User: The target is a VOC domain-containing protein from Actinomycetota: MKLWNVGGKVADLDLEEAFLRAMGADVVGRQPVFVDGEEGELLFTQVGDTRVLVFEEVNYERALDHPLKNGWTHIVFEVDDFDATFERLSAAGGRVIQGPSVVDATFSKRKIAFFESPGGCIYEVFTELPRD

The starting design is an 85-residue minibinder: GLITKEELIKNYPDAVSALENAASPMDMTPQNFAAVLQMLEDIAKENGMDPKEFMRRFYKKKYESGLGLLSADQIAEIINEVISE

Where does it sit?

Expert: Binder helices 3 and 4 cover the target's strands and loop from Val28 to Gln46. The loop before helix 3 reaches target Asn5, Phe55 and Arg110, while helix 2 meets target Phe107. All structures and outcomes here are computed, not measured.

User: I'm tempted to drop the mutant with methionine 28 to glutamate and proline 30 to isoleucine. Would I miss a better predicted binder?

Expert: No, drop it; predicted binding declines. Binder loop residue Met28 grazes target Phe44 and Arg51, and Glu28 only Phe44. In helix 3, Ile30 keeps proline's contacts with target Val28, Phe44 and Gln46. However, the binder shifts, and its Met26 loses a backbone hydrogen bond to target Trp4.

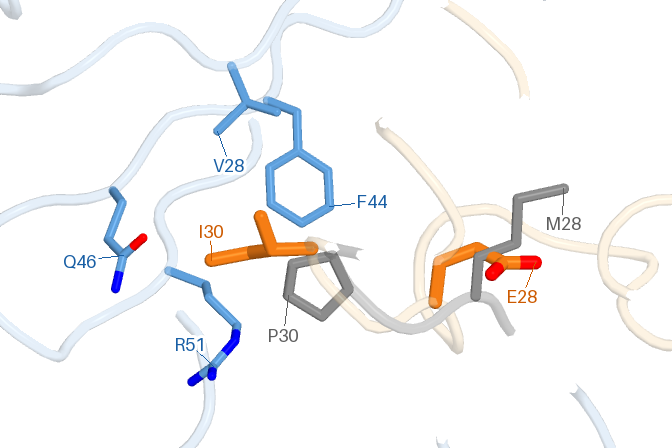
Proline 30 to isoleucine and methionine 28 to glutamate near target Val28, Phe44 and Arg51, with old side chains gray, new ones orange and target residues blue. Dashes in these pictures mark polar contacts in a single prediction; only those that persist from model to model count as bonds in the text.

User: What would you anticipate from phenylalanine 33 to alanine, tyrosine 59 to histidine and leucine 69 to glycine?

Expert: A predicted decline. Originally, Phe33 in helix 3 lies against target Val28, Leu42 and Phe44, Tyr59 in helix 4 against target Pro32, and loop residue Leu69 against target Phe107. The mutant cannot be placed reliably, perhaps because so much nonpolar surface disappears.

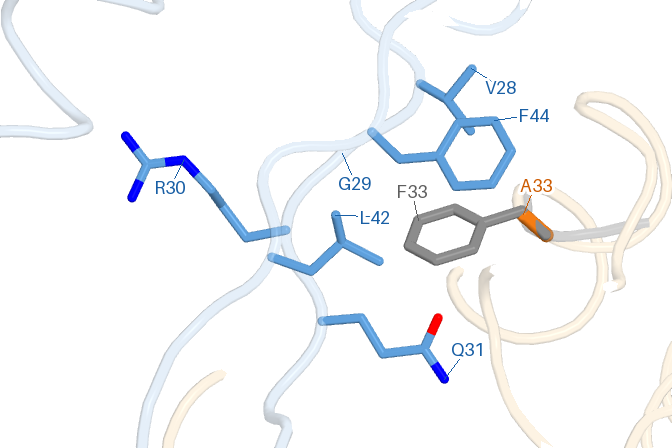
Phenylalanine 33 to alanine near target Val28, Leu42 and Phe44.

User: Would methionine 28 to glutamate, phenylalanine 33 to glutamine and tyrosine 59 to histidine make predicted binding weaker or stronger?

Expert: Much weaker, the prediction says, with no dependable arrangement. Polar replacements probably suit the greasy patch around target Leu42 and Phe44 poorly, though no single mutation can be blamed.

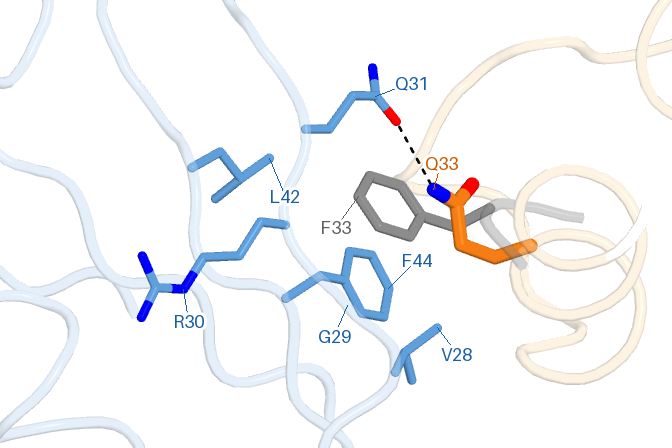
Phenylalanine 33 to glutamine near target Gln31, Leu42 and Phe44.

User: True or false: arginine 56 to glycine, lysine 60 to aspartate and tyrosine 63 to valine would boost predicted affinity.

Expert: False; computed affinity falls sharply. These helix 4 residues supply a salt bridge from Arg56 to target Glu39, packing from Lys60 and Tyr63 against target Phe34, and a hydrogen bond from Tyr63 to target Gly37's backbone. The mutant's placement is uncertain; shorter side chains probably cannot reach, and glycine may loosen the helix.

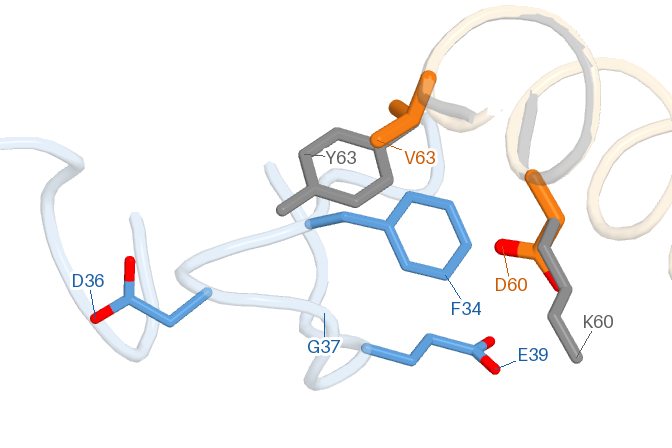
Tyrosine 63 to valine and lysine 60 to aspartate, overlaid on the baseline pose near target Phe34 and Gly37.

User: Would asparagine 32 to aspartate leave modelled binding any different?

Expert: No, essentially the same. Neither side chain at this helix 3 position holds a lasting target contact, which may be why the added charge matters little. The starting design remains the baseline.

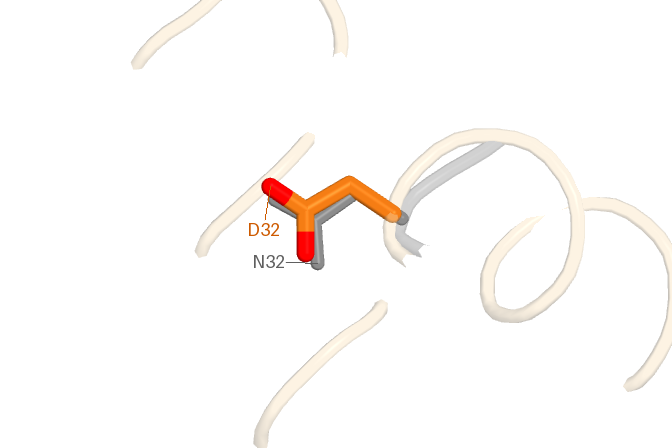
Asparagine 32 to aspartate, with no target residue close enough to draw.

User: Do aspartate 27 to glutamine, leucine 37 to phenylalanine and lysine 60 to serine reduce predicted affinity?

Expert: Yes, greatly, leaving no convincing docked structure. The binder's loop gives up the charge that pairs with target Arg110, and Ser60 may fall short of target Phe34. In helix 3, Leu37 rests against target Gly29, where a ring could be crowded.

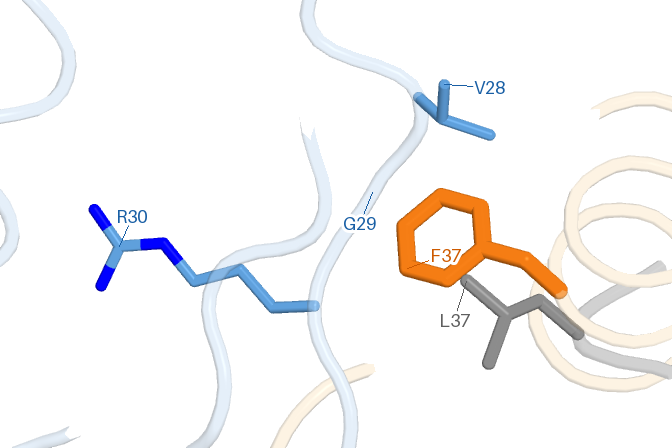
Leucine 37 to phenylalanine near target Val28, Gly29 and Arg30.

User: Would skipping aspartate 14 to proline, methionine 26 to aspartate and asparagine 32 to aspartate mean missing a better predicted binder?

Expert: Yes, keep this mutant; it is predicted to bind better and becomes the baseline. Binder loop residue 26 trades packing against target Leu53 and Phe55 for hydrogen bonds to Asn5 and His74, suitable partners for a carboxylate, and contact with Phe114. Pro14 in helix 2 newly meets target Thr106 and Phe107, and binder Asp32 also reaches Phe107. Asp32 alone changes little, but the contributions within this combination are unresolved.

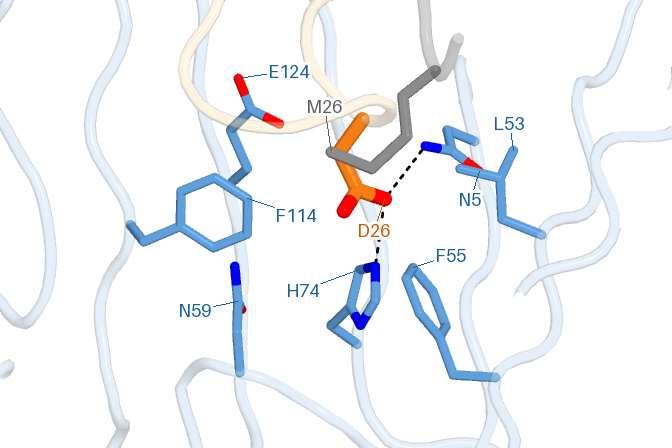
Methionine 26 to aspartate near target Asn5, Phe55, His74 and Phe114.

User: What outcome would you expect from asparagine 21 to phenylalanine?

Expert: A decline in modelled binding. Asn21 in helix 2 hydrogen-bonds to the backbone of target Asp104. Phenylalanine cannot, and its contacts with target Ala105 and Arg110 apparently do not compensate.

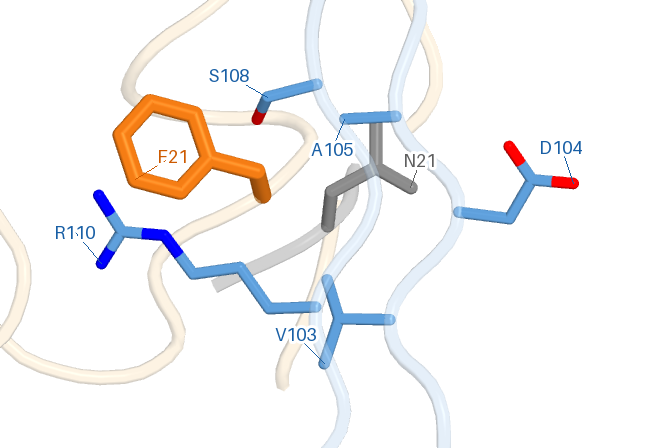
Asparagine 21 to phenylalanine near target Asp104, Ala105 and Arg110.

User: Is binding predicted weaker or stronger with proline 25 to valine, aspartate 27 to arginine and tyrosine 59 to methionine?

Expert: Far weaker, with no trustworthy placement. In this baseline, binder Pro25 touches target Leu42, and binder Tyr59 covers target Gln31, Pro32 and Phe34. Binder Asp27 now sits near target Glu124, so arginine looks attractive, but lost loop rigidity and aromatic packing may outweigh any charge benefit.

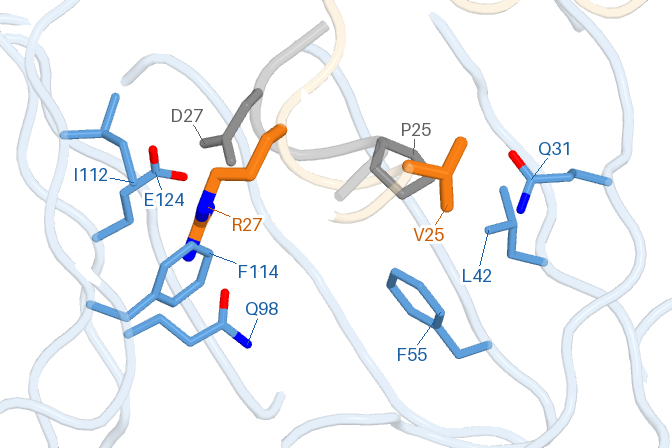
Aspartate 27 to arginine and proline 25 to valine, overlaid on the baseline pose near target Leu42 and Glu124.

User: True or false: asparagine 21 to arginine would raise computed affinity.

Expert: False; it goes down. Arginine touches target Ser108 but brings positive charge near target Arg110. Like phenylalanine, it forfeits the bond to target Asp104, a plausible shared cause, despite new contacts elsewhere.

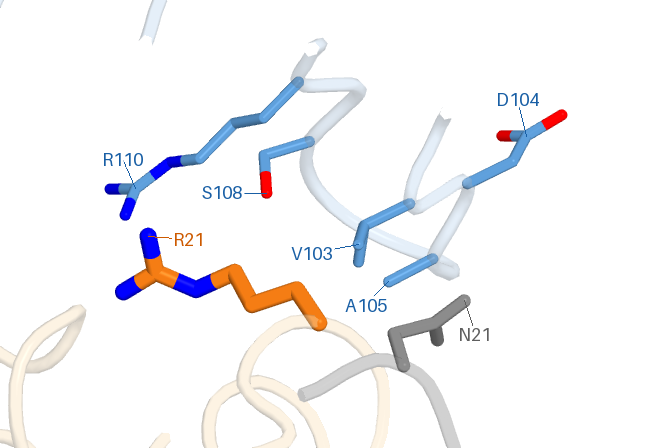
Asparagine 21 to arginine near target Asp104, Ser108 and Arg110.

User: Would phenylalanine 33 to asparagine change predicted binding?

Expert: Yes, it becomes much weaker, and the binder's position is unclear. This mutation isolates the ring spanning target Gly29, Gln31, Leu42 and Phe44. A small amide presumably cannot cover that largely nonpolar surface.

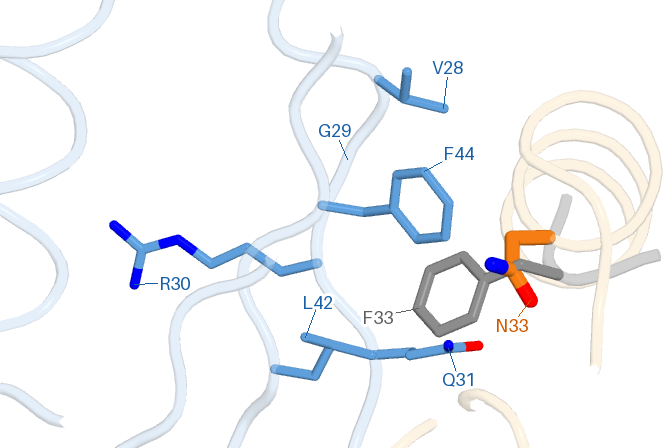
Phenylalanine 33 to asparagine near target Gly29, Leu42 and Phe44.

User: Does aspartate 26 to glutamate reduce expected affinity?

Expert: No, it stays about level. Glutamate keeps the hydrogen bond to target His74 and reaches Leu53 and Phe55, but loses the bond to Asn5 and approaches negatively charged Glu124. These effects may cancel, and the baseline keeps Asp26.

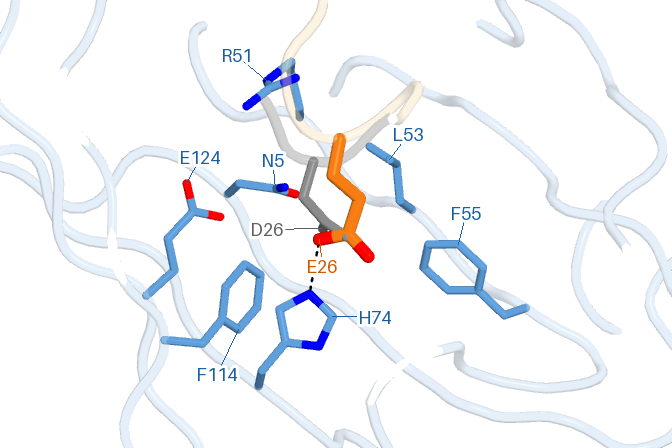
Aspartate 26 to glutamate near target Asn5, His74 and Glu124.

User: If I drop valine 36 to lysine, do I miss a better predicted binder?

Expert: Yes, keep it; predicted binding improves greatly, making this the baseline. Val36 in helix 3 has no stable target contact, whereas the longer lysine donates a hydrogen bond to target Gln31. Binder Pro30 also regains contact with target Val28. The new bond may help secure the neighbouring hydrophobic patch.

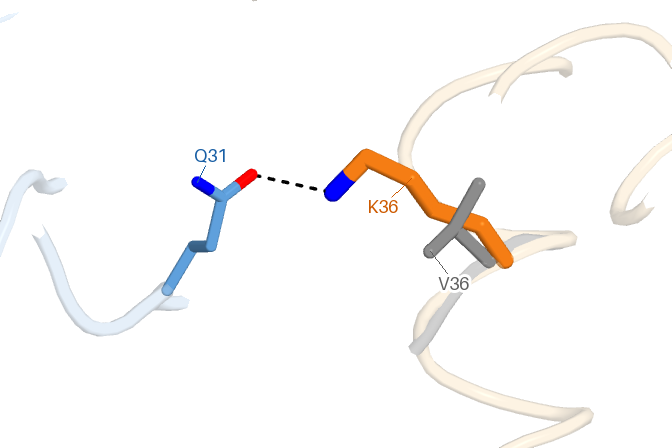
Valine 36 to lysine near target Gln31.

User: What would you anticipate from proline 14 to aspartate with serine 17 to aspartate?

Expert: A predicted decline. In helix 2, Pro14 leans on target Thr106 and Phe107, and Ser17 hydrogen-bonds to target Asp104's backbone. Neither aspartate maintains a contact, suggesting a looser hold on this edge of the site.

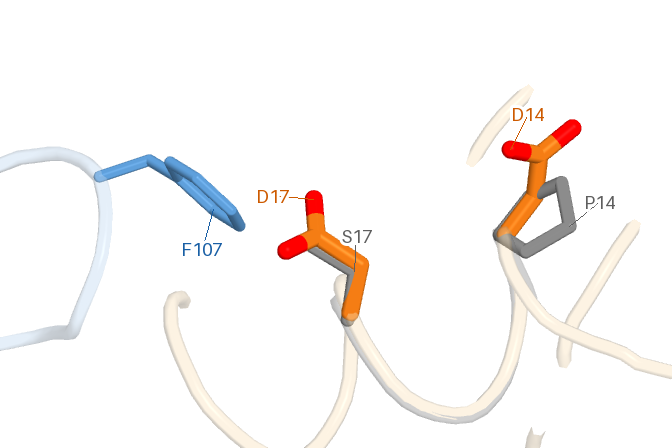
Serine 17 to aspartate and proline 14 to aspartate near target Phe107, with the old binder overlaid on the new pose.

User: Would proline 14 to asparagine, asparagine 21 to tyrosine and lysine 60 to glutamate weaken or strengthen modelled binding?

Expert: Weaken it severely. Binder Asn14 lets go of the target loop, and Tyr21 swaps the bond to target Asp104 for contact with Ser108 and Arg110. Binder Glu60 still meets target Phe34, but binder Asp26 and Asp27 lose packing, so the damage probably spreads beyond the mutations.

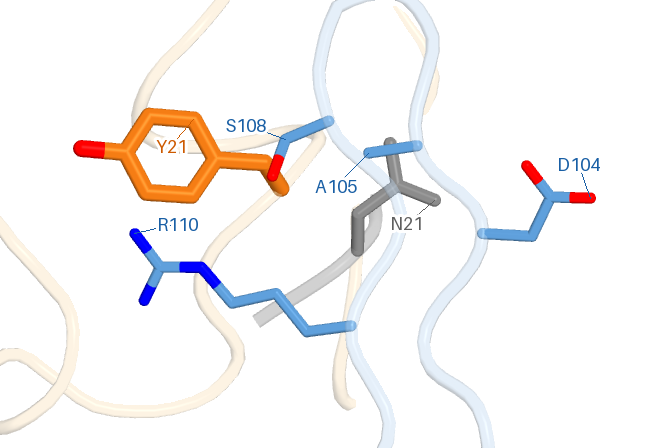
Asparagine 21 to tyrosine near target Asp104, Ser108 and Arg110.

User: True or false: phenylalanine 33 to tryptophan, methionine 55 to isoleucine and arginine 56 to methionine would boost predicted affinity.

Expert: False; it drops steeply. Binder Trp33 covers more surface and hydrogen-bonds to target Gln31, while Ile55 in helix 4 stays against target Pro32. Binder Met56 touches target Glu39 but cannot form arginine's salt bridge. That loss or the bulkier ring could be responsible.

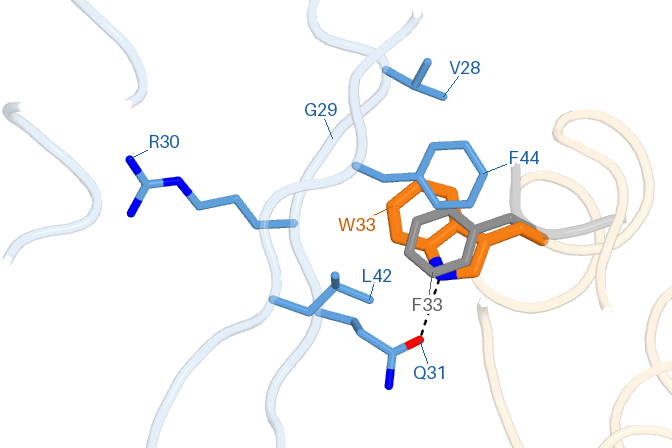
Phenylalanine 33 to tryptophan near target Gln31, Leu42 and Phe44.

User: Would leucine 69 to serine make any difference to computed binding?

Expert: Essentially none. This binder loop position touches the target in the starting design, but now neither leucine nor serine does so consistently. The baseline keeps Leu69.

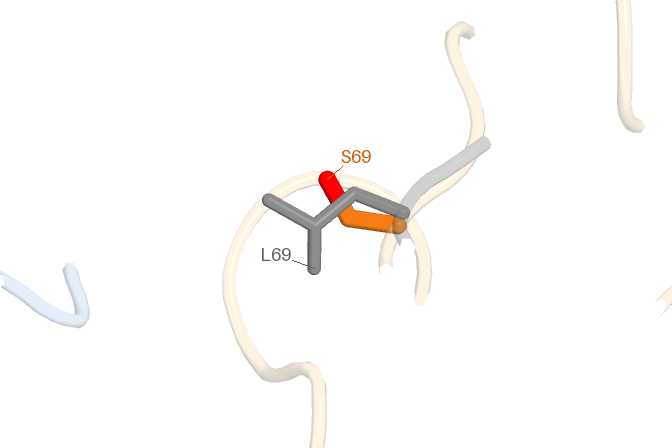
Leucine 69 to serine, with no target residue close enough to draw.

User: Does serine 24 to methionine reduce predicted affinity?

Expert: Yes, it does. Unlike serine, Met24 in the binder's loop reaches target Phe114. However, binder Asp26 loses its packing against target His74 and Phe114, and binder Pro14 leaves target Thr106. Methionine seems to compete with existing contacts.

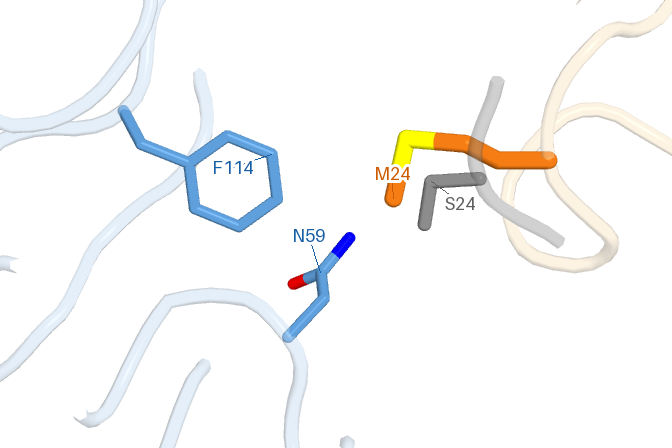
Serine 24 to methionine near target Asn59 and Phe114.

User: I'm tempted to omit alanine 18 to valine with methionine 55 to threonine. Would I miss a better predicted binder?

Expert: Yes, keep it; modelled binding improves, and this becomes the baseline. Val18 in helix 2 newly brushes target Ala105, binder Thr55 retains the contact with target Pro32, and binder Tyr59 leaves target Phe34. These small changes do not explain the gain.

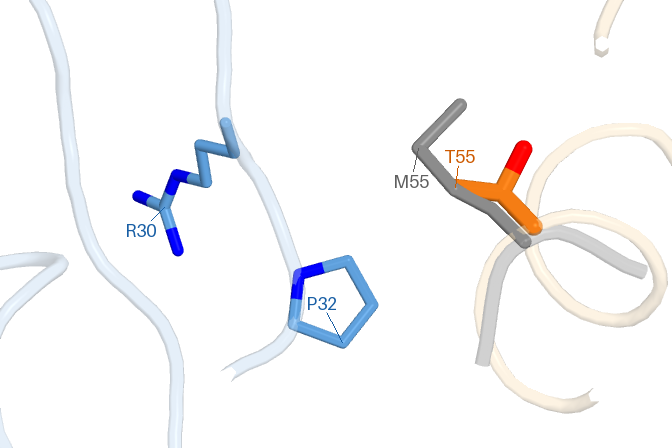
Methionine 55 to threonine near target Arg30 and Pro32.

User: Which design comes out best overall?

Expert: That last mutant, predicted to bind far better than the start, with a confidently modelled interface: GLITKEELIKNYPPAVSVLENAASPDDMTPQDFAAKLQMLEDIAKENGMDPKEFTRRFYKKKYESGLGLLSADQIAEIINEVISE

It carries Pro14, Val18, Asp26, Asp32, Lys36 and Thr55.

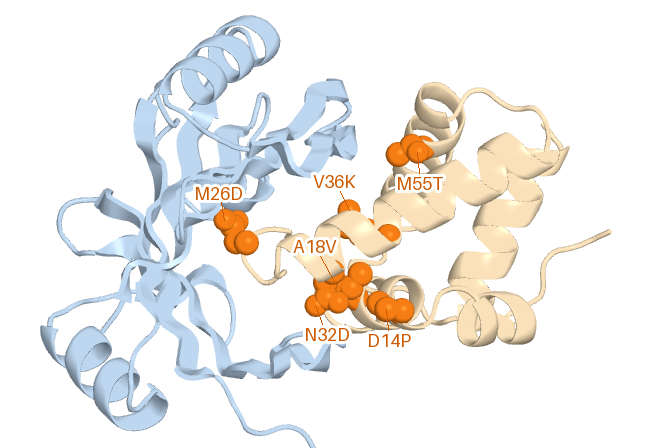
The final complex, with the target pale blue, the binder pale orange and side chains that differ from the start as orange spheres.

User: What does this target want from a binder?

Expert: The predictions favor phenylalanine at binder position 33 over target Leu42 and Phe44, lysine at 36 reaching target Gln31, and asparagine at 21 bonding to target Asp104's backbone. Single mutations support all three.

With less direct evidence, they favor proline at binder position 14 against target Phe107, and either acidic residue at 26 beside target His74. Along helix 4, they favor Arg56 pairing with target Glu39, and Tyr59, Lys60 and Tyr63 covering target Pro32 and Phe34. Binder Val18 and Thr55 help as a pair.

They disfavor small or polar residues at binder position 33, bulky ones at 21, methionine at 24, and stripping helix 4 of its long side chains. Extra contacts seem to be a poor bargain when they cost established ones.